The target was a zinc-ribbon domain-containing protein from Sulfolobaceae.

Target sequence: MQKTYTGRYVNIPLLAQEINNLFLSEGWESQVMQLTTPMMMQPGMPQYYDYEIRAMKKGHFHHVENVIVRLRGYPNEFSIIVEEEHIGPLGRELINHRLFGTIDKQITDGMYDMPLPMQQQPMPTPQQPMSQPMAQTAGIRCSQCGYQNPPGAKFCLNCGTKLF

Starting minibinder sequence: QRRYRYYARAYIYYYNDRYALFRIFIYDRYNNYVKGARVYVYANAYPYRGFDYYFDRDFEDSLDDILEAIRRYLKRKYGMDVNFYYRQ

Nothing was measured in the laboratory: all structures and effects on binding described here are a model's predictions.

The first mutant of the binder, p.Asn31Glu, scored far below the starting design. Asn31, in a loop, had rested against the target's Ser25 and Glu26 and hydrogen-bonded to both, while its backbone bonded to target Arg98. The mutant could not be placed reliably on the target, so its contacts were unknown. The site may have needed a short, neutral amide, and a carboxylate beside Glu26 would probably have added repulsion.

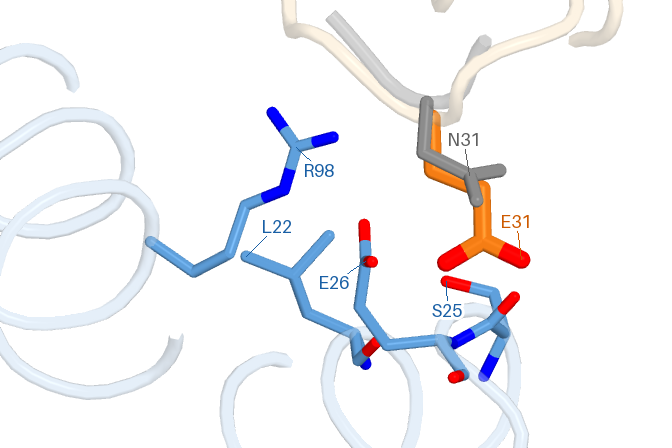
The p.Asn31Glu change laid onto the earlier pose, with the old side chain gray, the new one orange, and target Ser25, Glu26 and Arg98 blue. The close-ups each come from a single predicted structure, whose polar contacts are dashed; the description keeps to bonds found in a majority of the models.

With p.Arg18Glu/p.Tyr27Arg/p.Asn31Leu, predicted binding was greatly reduced. Binder Arg18 had made no lasting contact, but Tyr27, on the second strand, had hydrogen-bonded to target Glu18 and Gln106 and lain against Leu22. No dependable complex emerged. Losing that tyrosine along with the Asn31 amide plausibly disrupted recognition of the target's helices, although the changes could not be judged separately.

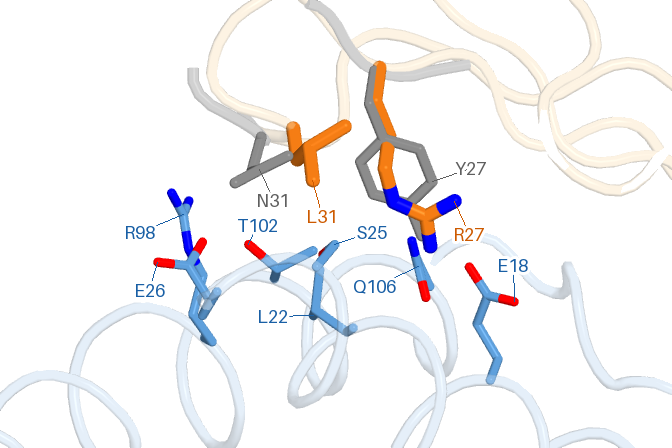
The p.Tyr27Arg and p.Asn31Leu changes laid onto the earlier pose, with target Glu18, Leu22, Ser25, Glu26 and Gln106.

The second-strand mutant p.Arg23Asp fell far below the starting design. The arginine had donated hydrogen bonds to the backbone of target Met111 and Asp113, and the mutant had no well-defined binding position. A likely difficulty was the arrival of a negative charge near backbone carbonyls and an acidic target residue.

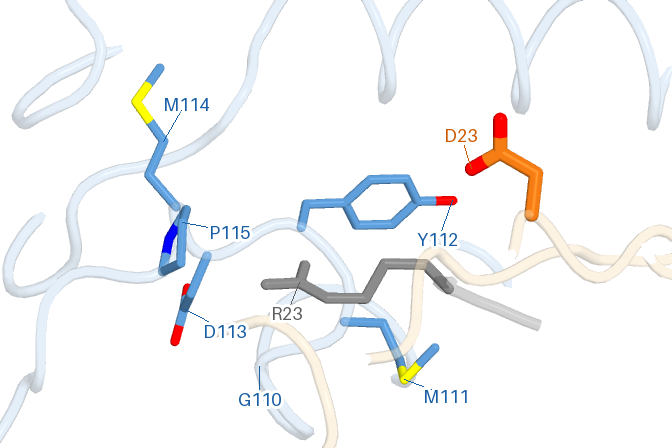
The p.Arg23Asp change laid onto the earlier pose, beside the target segment from Gly110 to Pro115.

A loop change, p.Asn44Asp, improved predicted binding, and this mutant became the current lead. Neither the asparagine nor the aspartate touched the target consistently. The binder shifted its position, but no direct contact accounted for the gain.

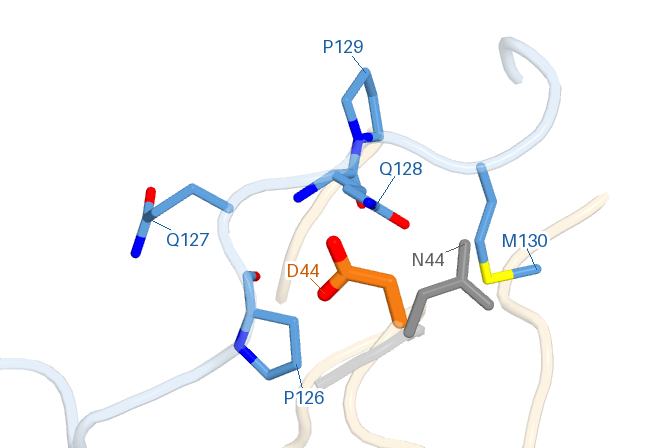
The p.Asn44Asp change, with the old binder laid onto the new pose near target Pro126 to Met130.

Next, p.Tyr40Lys/p.Asp44Asn/p.Lys75Arg left predicted binding essentially unchanged, and the current lead was kept. These binder positions, in the third strand, a loop and the helix respectively, lacked stable contacts before and after, although the pose moved. Restoring Asn44 carried no evident cost in this company, which suggested that the aspartate's advantage depended on context.

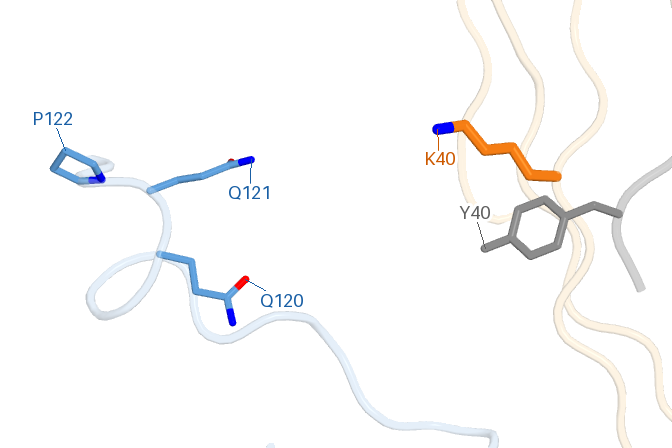
The p.Tyr40Lys change near target Gln120, Gln121 and Pro122.

The mutant p.Tyr11Arg/p.Asp56Glu/p.Leu63Phe scored far below the current lead. On the binder's first strand, Tyr11 had covered target Leu14 and Glu18 and hydrogen-bonded to Glu18 and Asn21. Arg11 formed a salt bridge with Glu18, but in a different docking arrangement that brought it to target Leu157 and Asn158. Binder position 56 lost a glancing contact with target Lys154, and position 63 made none. The new ion pair apparently could not replace a ring that both packed and bonded, though that change was not tested alone.

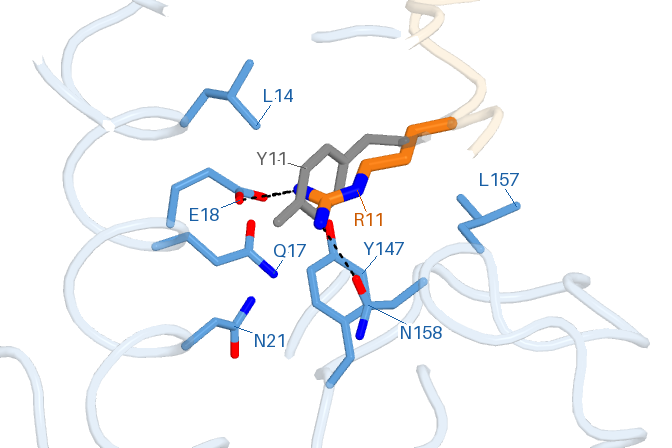
The p.Tyr11Arg change with target Leu14, Glu18, Asn21, Leu157 and Asn158.

For p.Tyr13Phe/p.Arg38Ala/p.Leu63Phe, predicted binding was about the same, and none of the changes was retained. Without its hydroxyl, first-strand residue 13 gave up hydrogen bonds to the backbone of target Asp113 and Met114, yet its ring still nestled among Asn11, Leu14, Met114 and Pro115. Binder Ala38 lost the arginine's bond to the backbone of target Gly110. Packing therefore seemed to matter more here than these polar links. The tolerance of Phe63 also turned suspicion toward Arg11 in the preceding mutant.

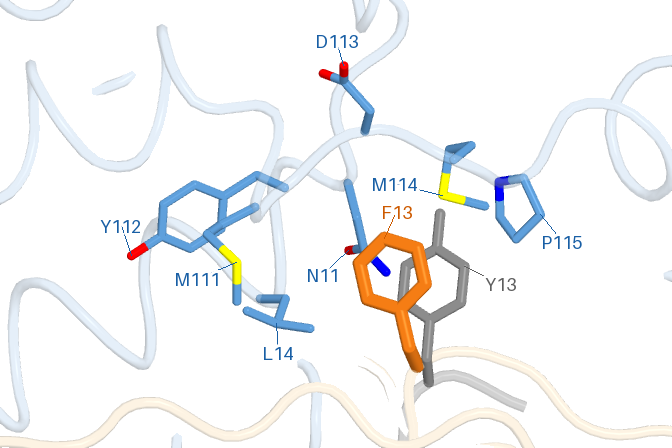
The p.Tyr13Phe change among target Asn11, Leu14 and Met111 to Pro115.

On its own, p.Tyr40Lys scored level with the current lead and was not adopted. Neither side chain engaged the target steadily. A shift in pose brought binder Arg3, Tyr4 and Tyr7 to target Asn158, Leu157 and Pro150 respectively, but these added contacts gave no net advantage.

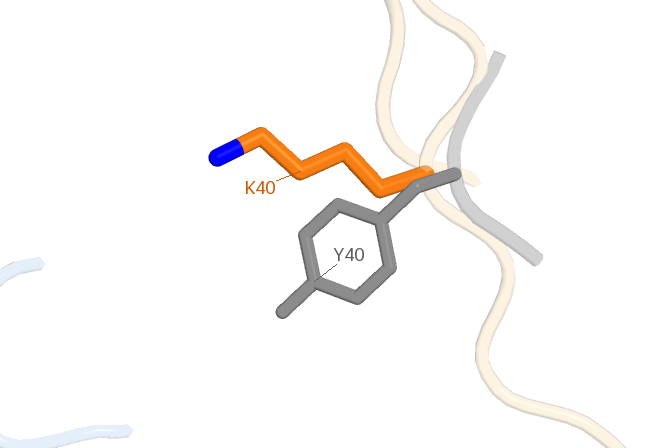
The p.Tyr40Lys change, with the old binder laid onto the new pose and no target residue close enough to draw.

Combining p.Ala10Ile/p.Tyr15Trp/p.Asn31Gln sharply reduced predicted binding. Binder Ala10 had had no regular partner, whereas Tyr15, in a loop, had leaned on target Ala153 and Lys154 and bonded to the latter's backbone. The mutant yielded no trustworthy pose. Every replacement was larger, and glutamine may have carried the amide too far to suit target Ser25 and Glu26, but the cause remained unresolved.

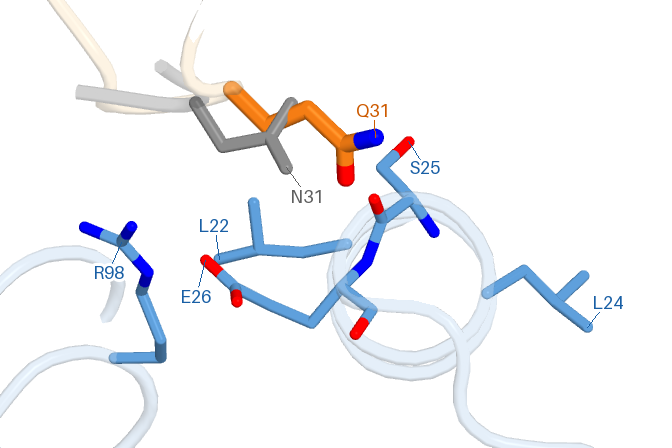
The p.Asn31Gln change laid onto the earlier pose, near target Ser25, Glu26 and Arg98.

The loop mutant p.Met80Ile scored below the current lead. Neither methionine nor isoleucine held a contact with the target. The pose shifted and binder Arg38 lost its bond to the backbone of target Gly110, so any effect of the branched side chain was probably indirect.

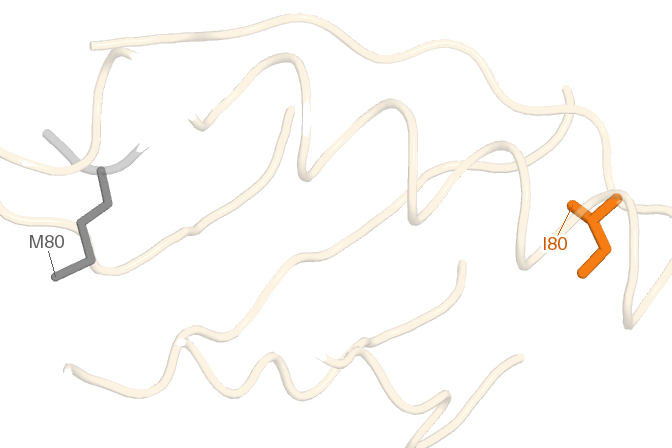
The p.Met80Ile change, with the old binder laid onto the new pose and no target residue within drawing range.

In p.Ile12Pro/p.Asp44Asn/p.Glu60Tyr, predicted binding was reduced. Binder position 12 lost a faint contact with target Leu157, Asn44 grazed target Gly152 to Lys154, and helix position 60 stayed unengaged. Binder Phe25 also parted from target Leu14. Proline, which lacks a backbone amide hydrogen, may have disturbed the strand carrying Tyr11 and Tyr13, although its effect was not isolated.

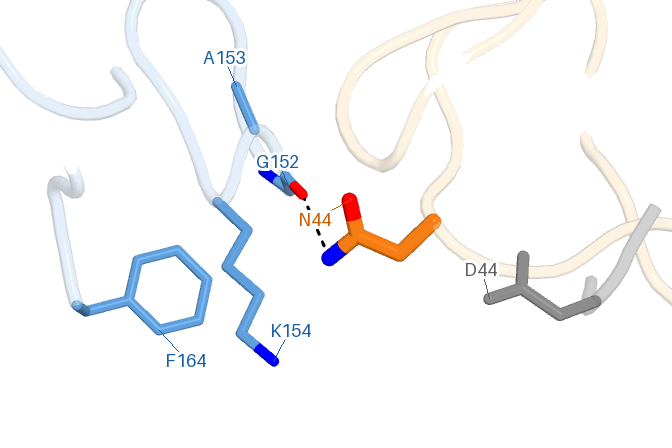
The p.Asp44Asn change, with the old binder laid onto the new pose near target Gly152, Ala153 and Lys154.

The mutant p.Arg23Pro/p.Tyr40Lys/p.Phe51Tyr scored above the current lead and replaced it. Binder Arg23 had bonded to the backbone of target Met111 and Asp113; Pro23 instead laid its nonpolar ring against target Leu14, from which binder Tyr13 and Phe25 withdrew. In the shifted pose, binder Arg38 reached Met111 and the Asp113 backbone, seemingly taking over the former role of Arg23. Lys40 and Tyr51 made no persistent contacts. No single change could be credited, but Arg23 was evidently replaceable, consistent with charge having been the trouble with Asp23.

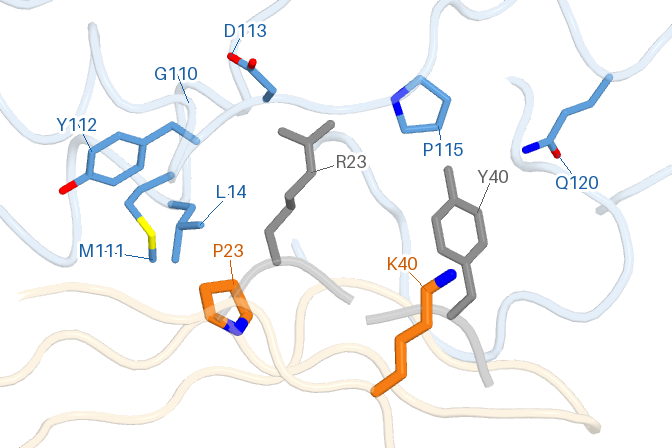
The p.Arg23Pro and p.Tyr40Lys changes with target Leu14, Met111, Asp113 and Gln120.

Adding p.Arg18Gly/p.Arg38Lys/p.Gly50Ile improved predicted binding, and all three changes passed into the current lead. Binder Gly18 formed a backbone-to-backbone hydrogen bond with target Pro151, perhaps because glycine let its loop bend in a way the uninvolved arginine had not. Lys38 preserved the bonds to the target backbone at Gly110 and Asp113 and the packing against Met111, while fourth-strand position 50 remained without a partner. Elsewhere, binder Arg2 bonded to the backbone of target Ser25 and Tyr13 regained target Leu14. The gain belonged to the combination.

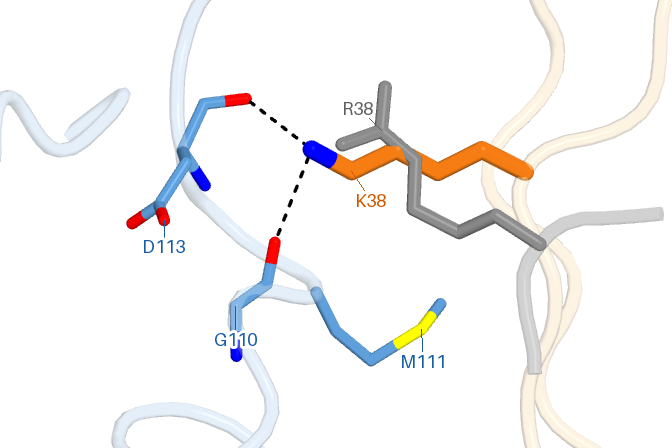
The p.Arg38Lys change beside target Gly110, Met111 and Asp113.

After p.Phe25Arg, predicted binding was strongly reduced. This second-strand phenylalanine had sat among target Leu14, Glu18, Gln106, Met111 and Tyr112. Arginine kept much of that company and formed a salt bridge with Glu18, but lost Leu14, and binder Arg2 and Arg9 lost contacts too. The largely nonpolar patch appeared to favor an aromatic ring over a charged group, even one with a counter-charge at hand.

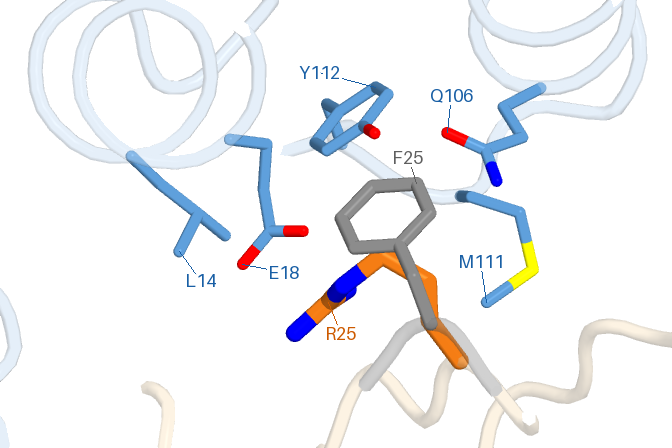
The p.Phe25Arg change among target Leu14, Glu18, Gln106, Met111 and Tyr112.

Then came p.Tyr14Gln/p.Asp44Thr/p.Tyr78Thr, which scored far below the current lead. In a binder loop, Tyr14 had pressed against target Pro150, whereas glutamine only brushed Gly152 to Lys154. The threonines lost marginal contacts with the same target region, and the bond between binder Gly18 and target Pro151 disappeared. Aromatic rings pair well with proline, so removing Tyr14 may have loosened this edge of the interface, though the other changes could have contributed.

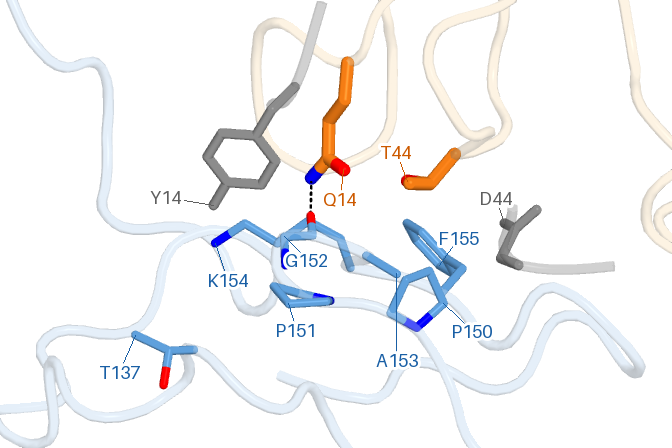
The p.Tyr14Gln and p.Asp44Thr changes near target Pro150 to Phe155.

With p.Arg9Lys/p.Tyr15Phe/p.Pro23Leu, predicted binding was reduced by a wide margin. First-strand Arg9 had formed a salt bridge with target Glu18 and lain along Asn21, while binder Tyr15 and Pro23 had made only light contacts. No credible complex was obtained. Lysine might have matched Glu18 less well than the broad guanidinium group, or leucine might have altered the fit of the second strand.

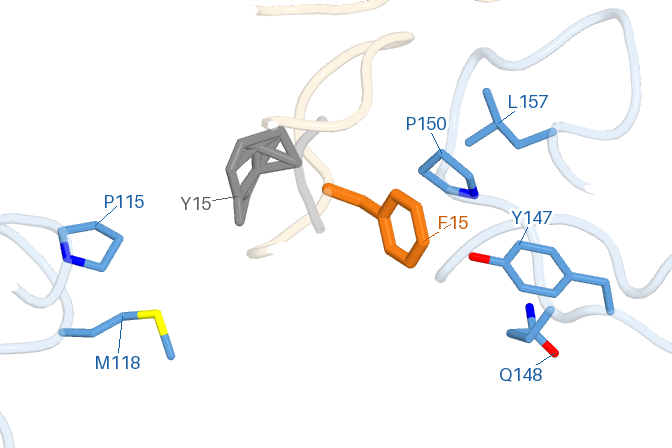
The p.Tyr15Phe change near target Pro115, Tyr147, Pro150 and Leu157.

Taken alone, p.Tyr15Phe left predicted binding effectively unchanged, and the current lead stood. The tyrosine had skimmed target Pro115 and Pro150; phenylalanine settled against Met130, Pro150 and Leu157 without net benefit. The preceding loss therefore probably involved Lys9, Leu23 or an interplay among the changes.

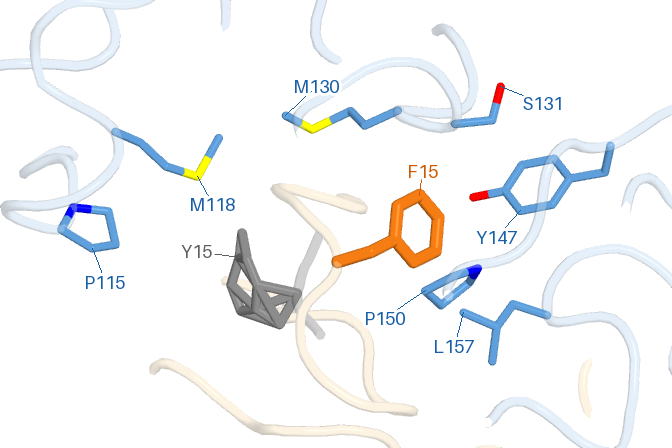
The p.Tyr15Phe change with target Pro115, Met130, Pro150 and Leu157.

The single change p.Asn31Leu scored far below the current lead. Leucine fitted against target Ser25 and Glu26 and kept the backbone bond to Arg98, but it could not make the amide's hydrogen bonds, and neighboring binder Asn32 lost its bond to Arg98. Since leucine and asparagine are similar in shape, the result pointed to a need for polar recognition here.

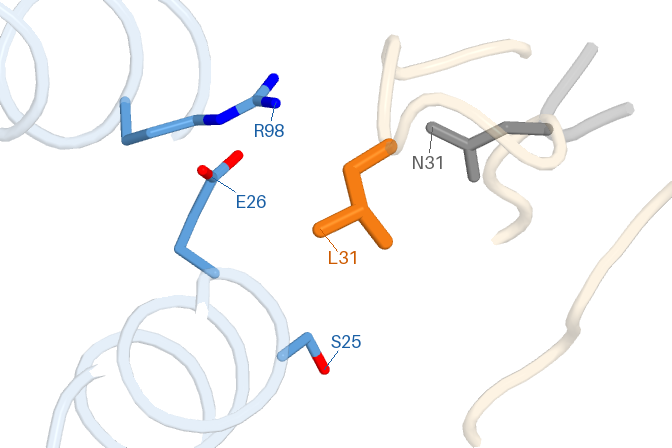
The p.Asn31Leu change, with the old binder laid onto the new pose beside target Ser25, Glu26 and Arg98.

The best design overall carried p.Arg18Gly/p.Arg23Pro/p.Arg38Lys/p.Tyr40Lys/p.Asn44Asp/p.Gly50Ile/p.Phe51Tyr. It scored far above the starting design, and its interface was predicted with confidence.

Final sequence: QRRYRYYARAYIYYYNDGYALFPIFIYDRYNNYVKGAKVKVYADAYPYRIYDYYFDRDFEDSLDDILEAIRRYLKRKYGMDVNFYYRQ

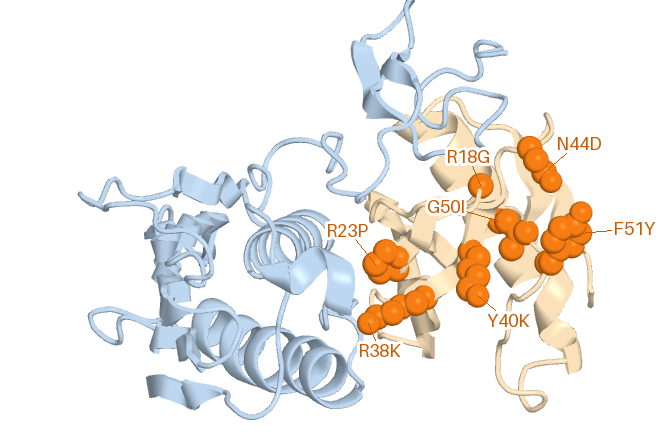
The whole final complex, with the target pale blue, the binder pale orange and the side chains that differ from the start as orange spheres.

The predictions favored a binder that laid aromatic strand residues across the target's helices and the adjoining loop. Binder Phe25 covered the patch around target Leu14, Met111 and Tyr112, while Tyr11 and Tyr27 combined packing with hydrogen bonds to target Glu18, which also paired with binder Arg9. Position 13 accepted either tyrosine or phenylalanine. At binder position 31, the preference was for asparagine, a short, neutral amide facing target Ser25 and Glu26. Single changes supported the importance of Phe25 and Asn31; the case for Arg9, Tyr11 and Tyr27 rested on contacts and combined changes.

Around this core, the favored design placed Pro23 near target Leu14 and offered Lys38 to the target backbone at Gly110 and Asp113. It also met target Pro150 and Pro151 with Tyr14 and Gly18, and the target loop from Ala153 to Gly160 with Ala43, Tyr46, Tyr48 and Met80. The predictions argued against arginine at binder position 25, aspartate at 23, glutamate or leucine at 31 and isoleucine at 80, and less certainly against proline at 12 or the loss of the rings at 11, 14 and 27. Mutants that traded aromatic packing for a new salt bridge to target Glu18 were predicted to bind far less well.